Designing a minibinder against a biotin ligase

The target is biotin--[biotin carboxyl-carrier protein] ligase from an Anaerolineae bacterium, possibly a single domain of it. The site spans several beta strands, with neighbouring loops and parts of helices.

Target sequence: MATKAVRPDGAGDALSAEAIRAGLDTRFVGRKLVYLPETGSTNAEARRLAQAGAPEGALVIADYQTAGRGRLDRRWLAPPGSSLLLSLIFRPALAPHQAQRLTMICGLALLEAVEAETGLRLGLKWPNDALIGGRKVAGILTELSLRGAAVDYAVVGMGLNVNLDPARLPGDLLAPATSLSHELGRPVDRLSLLWAFLRAVERRYLALQAGRSPQAEWARHLVTLGQPVTVSAGGATFGGLAEGVDADGALLVRREDGRVQRVLAGDVTLRTAWSKR

Starting binder, 94 residues: SDAYALAVGFAAKNEDRIKELLQVMDPGAIELVDELLKTPRSESQRAKAVMSELSERISNGLPDVKIDLKDYNLLESLKVYMAQAIAQFDAEEA

Predicted complex (target, then binder):
């Protein structure tokens, strides 16, 4: 049954393989565990493990990343002890065009875990960010390896700003950022969050394996929908109304000429400031 | 909105990565990227032919490669933008 380990005293708690295992109550997610006090990137480590045959559910988690990355090679930098920085390996029976569903279940699991443990309600920004009040608190990065027409493995990385001070983040961030502790006004227990997250991921992954798409639930949590947006897709930039997402999670943007642009890859800036100008 | 400008702009900004992927998937298709980048909008029949062949070569090579999701989405986005440009050219001719 559930085993609850209680961290004694505050923000920036040290993680350890022993502490993580002590409260783990999942069937397979997190059971193969690699804890690193420091690494270049948890996704890079998870990729190496997946290539070496690590089973699905394997978890790589680090206290500090020296070369952490977000989407489009943006740097993800978090002070040691301040965040959850992890990657999960999956070996799903999905077509490659369905791979965004892994990002969806991990995003939904994150929202669920954070609300359960803190009461904070996050929103999602397409395609892979979690926000509080327009400020980024987490990012998800999915990478996959294909074998023929099938997914061989996927690595889903997640970085969650738990106990960091947003004022200490680099001044060159493109979007405002925050942390759970900053929004709550008090420290948050990273181990309790991690266990809640892993339970939610496992439940949602099993539902996905059973053929239940997360797309409708995920879409309901997207703050991006109904908003004027600027899309940056590689070097191309254009604006429009983010009307919806399709079954595979691509964003549907209505351009000024009335055409709907389907966007599979890119970054989106919500255009709240343009309405004042 | 000019769908051809979007497709060419996307290809230009991602040229190095697209060519790296094609080197593994179908090296003979690399020249089609160069041809796309050189073909002005006024040569719409040539542009459509290049985009159609490049899209076909990407589709045929893609299932046989190890590829990150971001690279997969990069190539699929290029195919989508090229298809939209072809449709726009077709509509202009009607």
């Amino acid at each position: 049954m559930a085993t609850k380990a209680v961290r004694p005293d505050g923000a920036g708690d040290a993680l350890s393989a022993e502490a993580i295992r002590a409260g783990l109550d999942t069937r397979f997610v997190g059971r193969k565990l690699v804890y690193l006090p420091e690494t270049g990137s948890t996704n890079a480590e998870a990729r190496r493990l997946a290539q070496a045959g690590a089973p699905e559910g394997a978890l790589v988690i680090a206290d500090y990343q020296t070369a952490g990355r977000g989407r489009l090679d943006r740097r993800w930098l978090a002070p040691p002890g301040s965040s959850l920085l992890l990657s999960l390996i999956f070996r799903p029976a999905l077509a490659p065009h369905q791979a965004q569903r892994l990002t969806m279940i991990c995003g939904l699991a994150l929202l669920e875990a954070v609300e359960a443990e803190t009461g904070l309600r996050l929103g999602l920004k397409w395609p892979n960010d979690a926000l509080i009040g327009g400020r980024k608190v987490a990012g998800i990065l999915t990478e996959l390896s294909l074998r023929g027409a099938a997914v061989d493995y996927a690595v889903v990385g997640m970085g969650l700003n738990v106990n960091l001070d947003p004022a200490r983040l680099p001044g060159d961030l493109l979007a405002p950022a925050t942390s759970l502790s900053h929004e709550l006004g008090r420290p948050v227990d990273r181990l309790s969050l991690l266990w809640a997250f892993l339970r939610a991921v496992e439940r949602r992954y099993l539902a996905l394996q059973a053929g239940r798409s997360p797309q409708a639930e995920w879409a309901r949590h997207l703050v991006t929908l109904g908003q004027p947006v600027t899309v940056s897709a590689g070097g191309a930039t254009f604006g429009g109304l983010a009307e919806g997402v399709d079954a595979d999670g691509a964003l549907l943007v209505r351009r000024e000429d009335g055409r709907v642009q389907r966007v599979l890859a890119g970054d989106v800036t919500l255009r709240t400031a343009w309405s004042k100008r | 909105s000019d769908a051809y400008a979007l497709a060419v702009g996307f290809a230009a900004k991602n040229e190095d990565r697209i060519k790296e992927l094609l080197q593994v998937m179908d090296p003979g298709a690399i020249e089609l990227v160069d041809e796309l980048l050189k073909t002005p909008r006024s040569e719409s029949q040539r542009a459509k032919a290049v985009m159609s062949e490049l899209s076909e070569r990407i589709s045929n090579g893609l299932p046989d490669v190890k590829i990150d999701l971001k690279d997969y989405n990069l190539l699929e986005s290029l195919k989508v933008y090229m298809a939209q440009a072809i449709a726009q050219f077709d509509a202009e001719e009607a």

All structures and binding outcomes here are computed predictions, not measurements. Each design makes a replacement in the current lead, the best binder so far.

Problem: The starting binder has no reliably modelled position on the target, so the contacts of its Val80, in helix 4, are unknown. What does Val80Leu do?

Solution: The design ranks higher and becomes the current lead. Leu80 rests against target Arg262, suggesting that the longer hydrophobic side chain reaches the nonpolar part of that arginine.

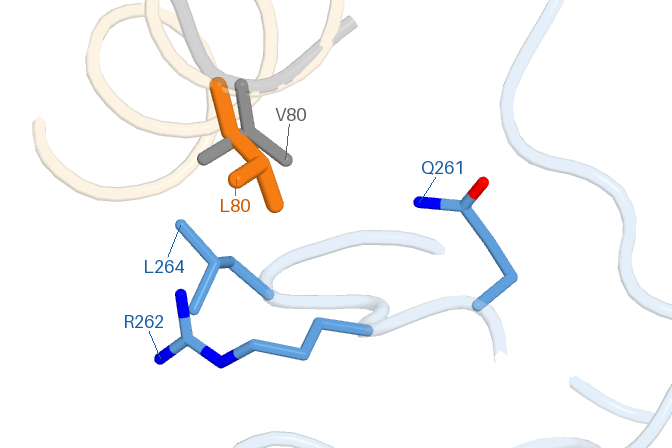
Val80Leu, with the old side chain gray, the new one orange, and target Gln261, Arg262 and Leu264 blue. In every panel, a dashed line is a polar contact in that particular model; the text counts only contacts that most of the models share.

Problem: Asp64, in a binder loop, hydrogen-bonds to the backbone of target Gly148. How does Asp64Val fare?

Solution: Predicted binding is weaker. Val64 finds no lasting contact, and although binder Pro63 gains a backbone bond to target Gly148, the binder loses a backbone bond to target Leu146 and some packing there and at target Leu264. Aspartate may help hold this loop in register.

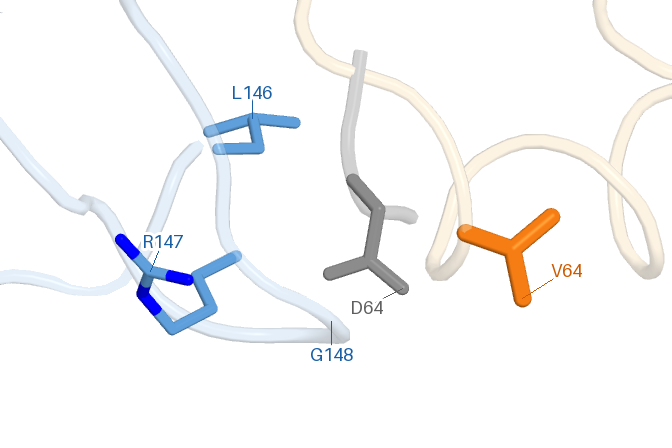
Asp64Val, with target Leu146, Arg147 and Gly148.

Problem: Asp68, on the binder's strand, lies against target Glu143. What follows from Asp68Ser?

Solution: The modelled interaction gets much stronger, and the replacement is kept. Ser68 only grazes target Thr142, Glu143 and Leu144. Binder Asp64 gains a backbone-to-backbone bond with target Gly148 and binder Lys66 meets target Gln51, while some packing elsewhere is lost. The likely benefit is relief of repulsion between neighbouring negative charges.

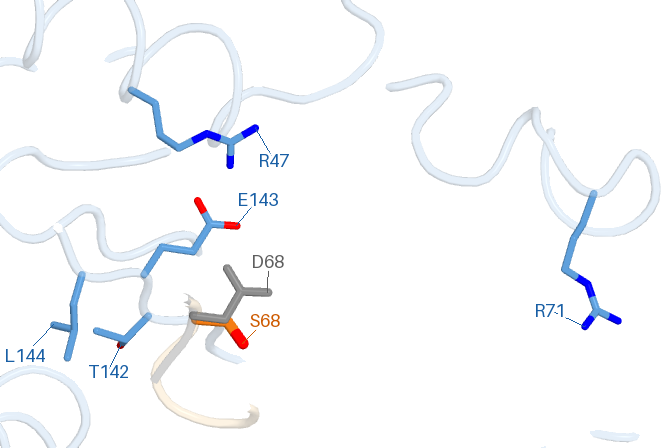
Asp68Ser, with target Arg47, Arg71, Thr142, Glu143 and Leu144.

Problem: Tyr81, in binder helix 4, makes only light contact with target Gln261 and Arg262. What happens with Tyr81Met?

Solution: It ranks far lower. Met81 brushes target Gln261, but binder Leu80 loses its packing with target Arg262, and binder Gln84 its hydrogen bond to target Gln261. The aromatic ring may brace these neighbours.

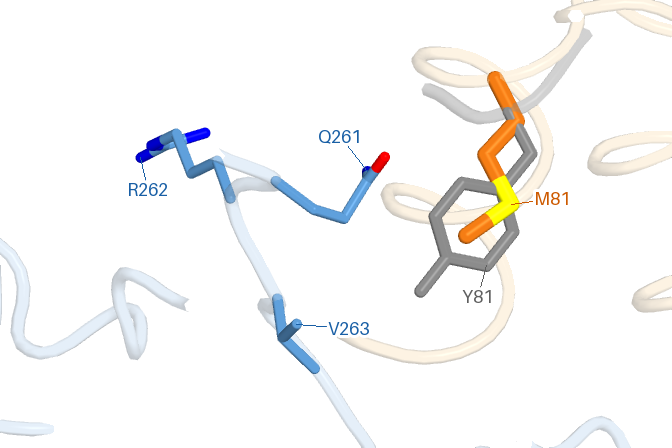
Tyr81Met, with target Gln261, Arg262 and Val263.

Problem: Leu62, in binder helix 3, just skims target Leu146. What is the effect of Leu62Pro?

Solution: Predicted binding is much weaker. Pro62 grazes target Gly148 and binder Asp64 meets target Arg147, but Gly148 loses its packing with binder Pro63 and its backbone-to-backbone bond with Asp64. Proline, rigid and lacking an amide hydrogen, probably distorts the helix end and the following loop.

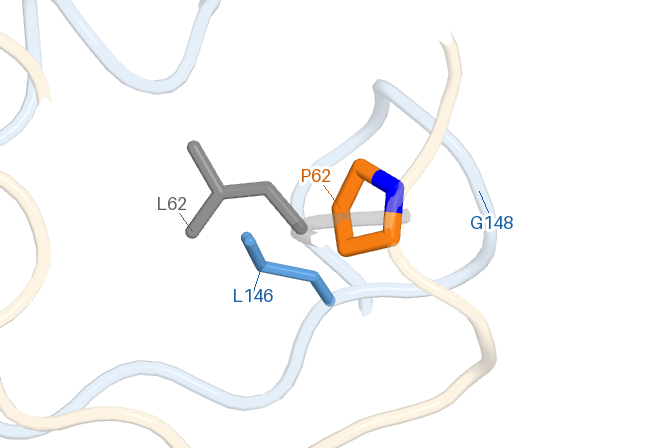
Leu62Pro, with target Leu146 and Gly148.

Problem: Binder Ser68 sits lightly against target Thr142, Glu143 and Leu144. How does Ser68Met compare?

Solution: This design ranks far below the current lead. Met68 has no persistent contact, the binder shifts, and its Asp64 loses the backbone-to-backbone bond with target Gly148. Being uncharged is apparently not enough here, and the side chain may also need to be small.

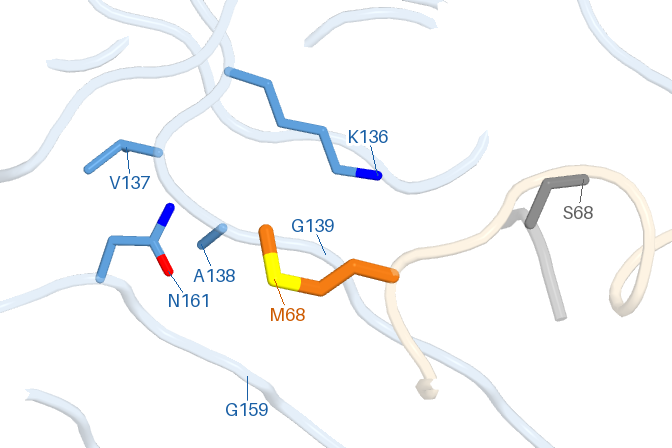
Ser68Met, with the old binder laid onto the new pose and target residues including Lys136, Val137 and Asn161.

Problem: Asn14, in binder helix 1, has no consistent partner on the target. What comes of Asn14Tyr?

Solution: Predicted binding is stronger, making this the current lead. Tyr14 lies against target Gly266 and hydrogen-bonds to both the backbone and side chain of target Asp267. Its reach and hydroxyl seem to outweigh the packing that binder Phe10 and Lys13 lose at target Ala233 and Gly234, respectively.

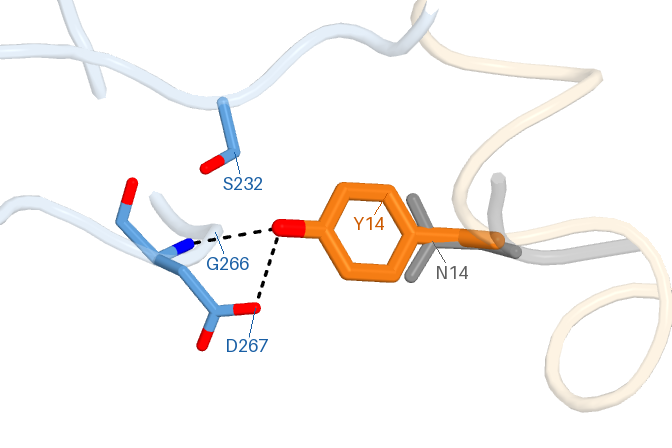
Asn14Tyr, with target Ser232, Gly266 and Asp267.

Problem: Gln84, in binder helix 4, hydrogen-bonds to target Gln261. Where does Gln84Arg rank?

Solution: It ranks lower. Arg84 leans on target Gln261 and bonds to the backbone of target Arg262. Binder helix 1 gains contacts along target Ser232 to Gly234, but its Tyr14 loses the bond to the side chain of target Asp267. The new contacts apparently do not repay the lost hydrogen bonds.

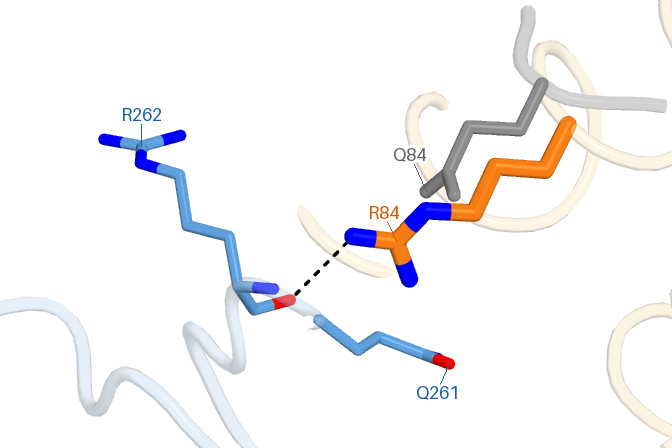
Gln84Arg, with target Gln261 and Arg262.

Problem: Pro63, in a binder loop, rests on target Gly148. What does Pro63Asn do?

Solution: The ranking is about the same, and the current lead stays. Asn63 forms backbone-to-backbone bonds with target Gly148 and Ala149, and binder Tyr72 meets target Leu146. Greater loop flexibility may offset these gains.

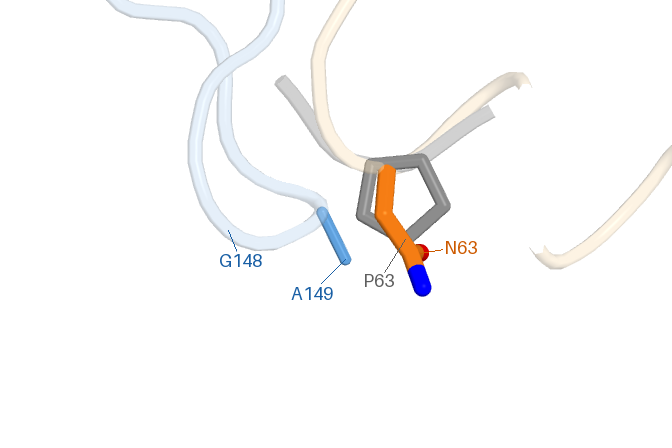
Pro63Asn, with target Gly148 and Ala149.

Problem: Binder Gln84 still has its hydrogen bond to target Gln261. How does Gln84Ala fare?

Solution: The modelled interaction gets much weaker. Ala84 makes no lasting contact, though binder Phe10 and Lys13 regain packing at target Ala233 and Gly234. Together with the arginine result, this suggests that glutamine's amide suits target Gln261, and that losing contact altogether costs more than altering it.

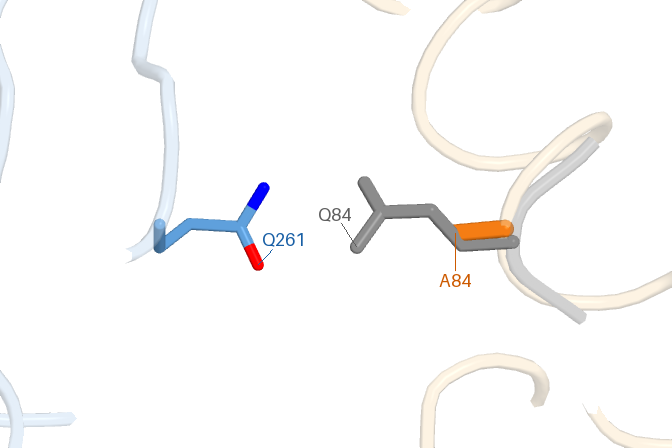
Gln84Ala, with target Gln261.

Problem: Lys13, in binder helix 1, lies against target Ala233. What happens with Lys13Phe?

Solution: Predicted binding is weaker. Phe13 covers target Ala233 and Gly234, and binder Phe10 also reaches Ala233. However, binder Tyr14 loses its bond to the side chain of target Asp267, and binder Leu80 leaves target Leu264. The bulky ring may displace more valuable contacts.

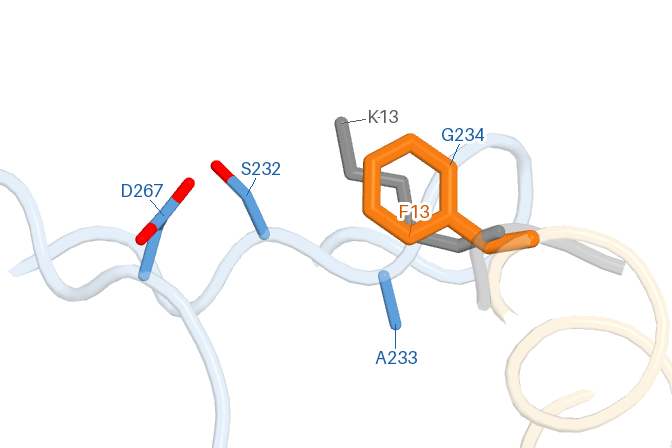
Lys13Phe, with target Ser232, Ala233, Gly234 and Asp267.

Problem: Leu69, in binder helix 4, nestles among target Ala99, Gln100 and Thr142 and shares a backbone hydrogen bond with Thr142. What is the effect of Leu69Ile?

Solution: The design ranks far lower. Ile69 keeps those contacts and adds target Leu144, so the contacts do not explain the result. Isoleucine's branching near the backbone may fit poorly here.

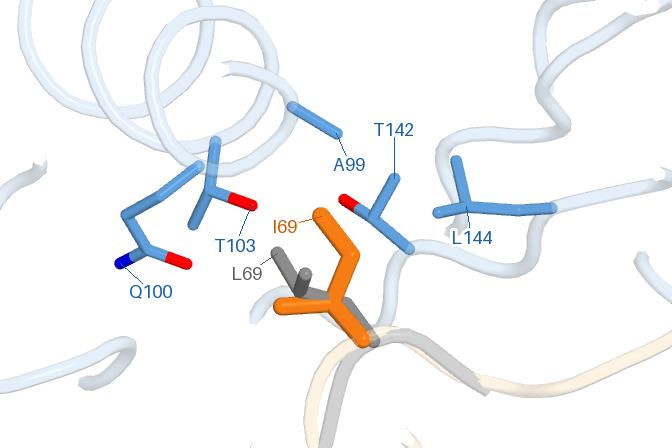
Leu69Ile, with target Ala99, Gln100, Thr103, Thr142 and Leu144.

Problem: Binder Lys13 remains against target Ala233. How does Lys13Met compare?

Solution: Predicted binding is essentially unchanged, and lysine stays. Met13 spreads over target Ser232, Ala233 and Gly234 with no losses elsewhere. A flexible chain, charged or not, seems easier to accommodate than a ring.

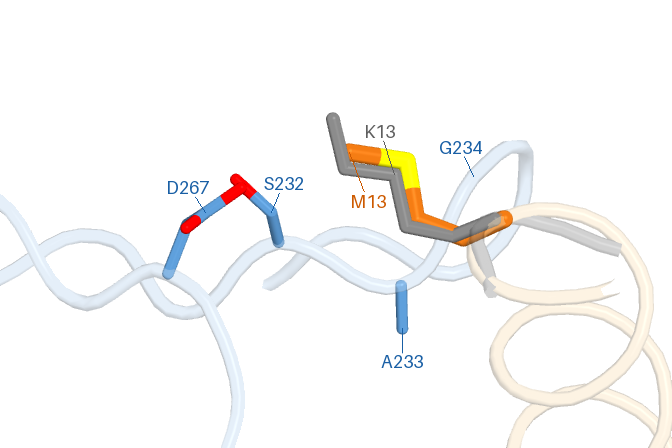
Lys13Met, with target Ser232, Ala233, Gly234 and Asp267.

Problem: Binder Pro63 contacts target Gly148. What follows from Pro63Tyr?

Solution: It ranks about level and is not carried forward. Tyr63 keeps the packing and adds a backbone bond with target Gly148, while binder Tyr72 reaches target Leu146. The ring appears to offer no net advantage.

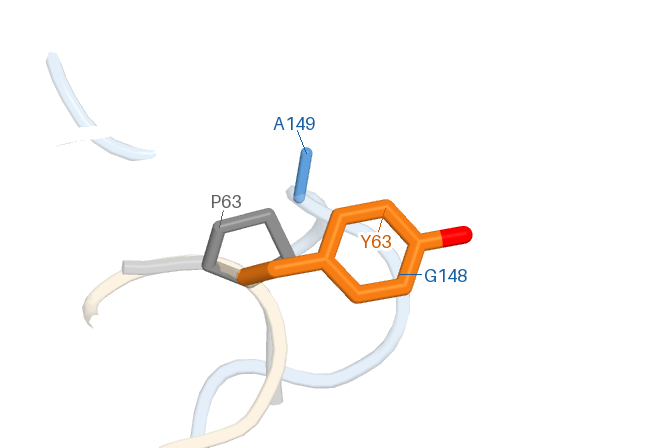
Pro63Tyr, with target Gly148 and Ala149.

Problem: With binder Pro63 still on target Gly148, what does Pro63Lys do?

Solution: The modelled interaction hardly changes, so proline remains. Lys63 makes backbone bonds with target Gly148 and Ala149 and rests on the latter, and binder Tyr72 again meets target Leu146. Side-chain identity seems to matter little here.

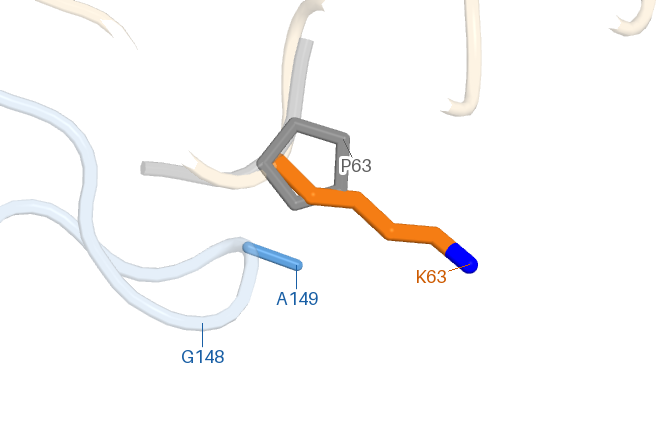
Pro63Lys, with target Gly148 and Ala149.

Problem: Binder Tyr14 lies on target Gly266 and bonds to the backbone and side chain of target Asp267. Where does Tyr14His rank?

Solution: It ranks much lower. His14 touches and hydrogen-bonds to target Asp267, but lacks the backbone bond and the Gly266 packing. Binder Lys13 also leaves target Ala233, and binder Leu80 leaves target Leu264. Histidine is probably too short to stand in for tyrosine.

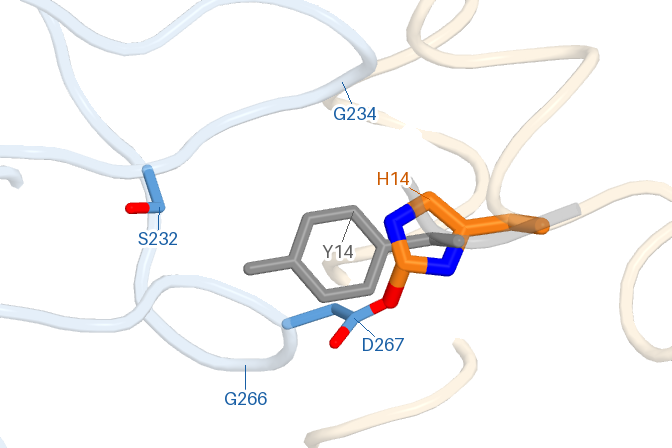
Tyr14His, with target Ser232, Gly234, Gly266 and Asp267.

Problem: Binder Leu69 sits against target Ala99, Gln100 and Thr142, pairing with the Thr142 backbone. What comes of Leu69Arg?

Solution: Predicted binding is far weaker. The binder docks differently, with its Arg69 forming a salt bridge to target Asp267 in place of leucine's contacts. A long, charged side chain probably cannot settle where leucine fits.

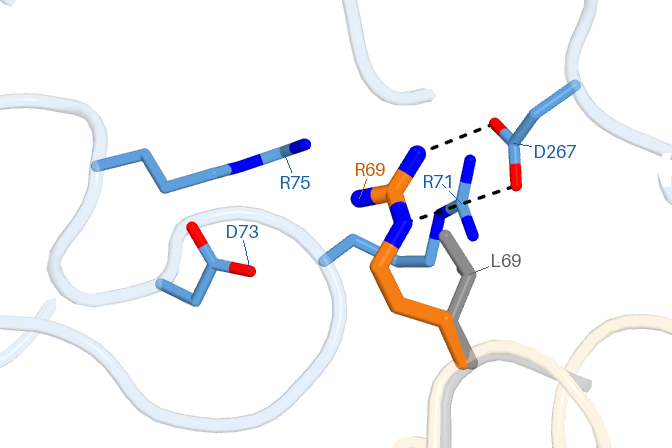
Leu69Arg, with the old binder laid onto the new pose and target Arg71, Asp73, Arg75 and Asp267.

The best design overall is Asn14Tyr/Asp68Ser/Val80Leu. It ranks far higher than the start, and its interface is predicted with confidence.

Its sequence: SDAYALAVGFAAKYEDRIKELLQVMDPGAIELVDELLKTPRSESQRAKAVMSELSERISNGLPDVKISLKDYNLLESLKLYMAQAIAQFDAEEA

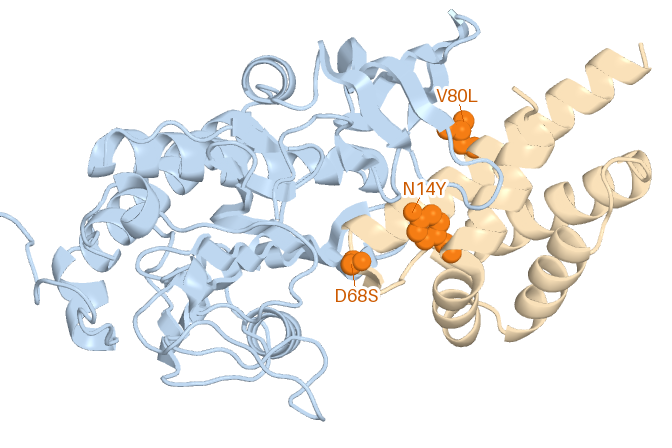
The whole final complex, with the target pale blue, the binder pale orange and side chains that differ from the start as orange spheres.

The predictions favor a binder whose Val65, Ile67 and Leu69 pair backbone to backbone with target Leu146, Leu144 and Thr142. Along this stretch of the binder they favor aspartate at 64 for target Gly148, a small neutral residue at 68 beside target Glu143, and leucine at 69 against target Ala99 and Gln100.

Across the site, they favor binder Tyr14 reaching target Gly266 and Asp267, binder Leu80 against target Arg262 and Leu264, and the ring of binder Tyr81 and amide of binder Gln84 at target Gln261.

Binder position 63 tolerates varied side chains, and 13 accepts lysine or methionine. The predictions disfavor proline at 62, negative charge or bulk at 68, isoleucine or arginine at 69, and phenylalanine at 13. Extra contacts alone do not ensure stronger predicted binding, particularly when they come at the expense of those made by binder Tyr14, Leu80 and Gln84.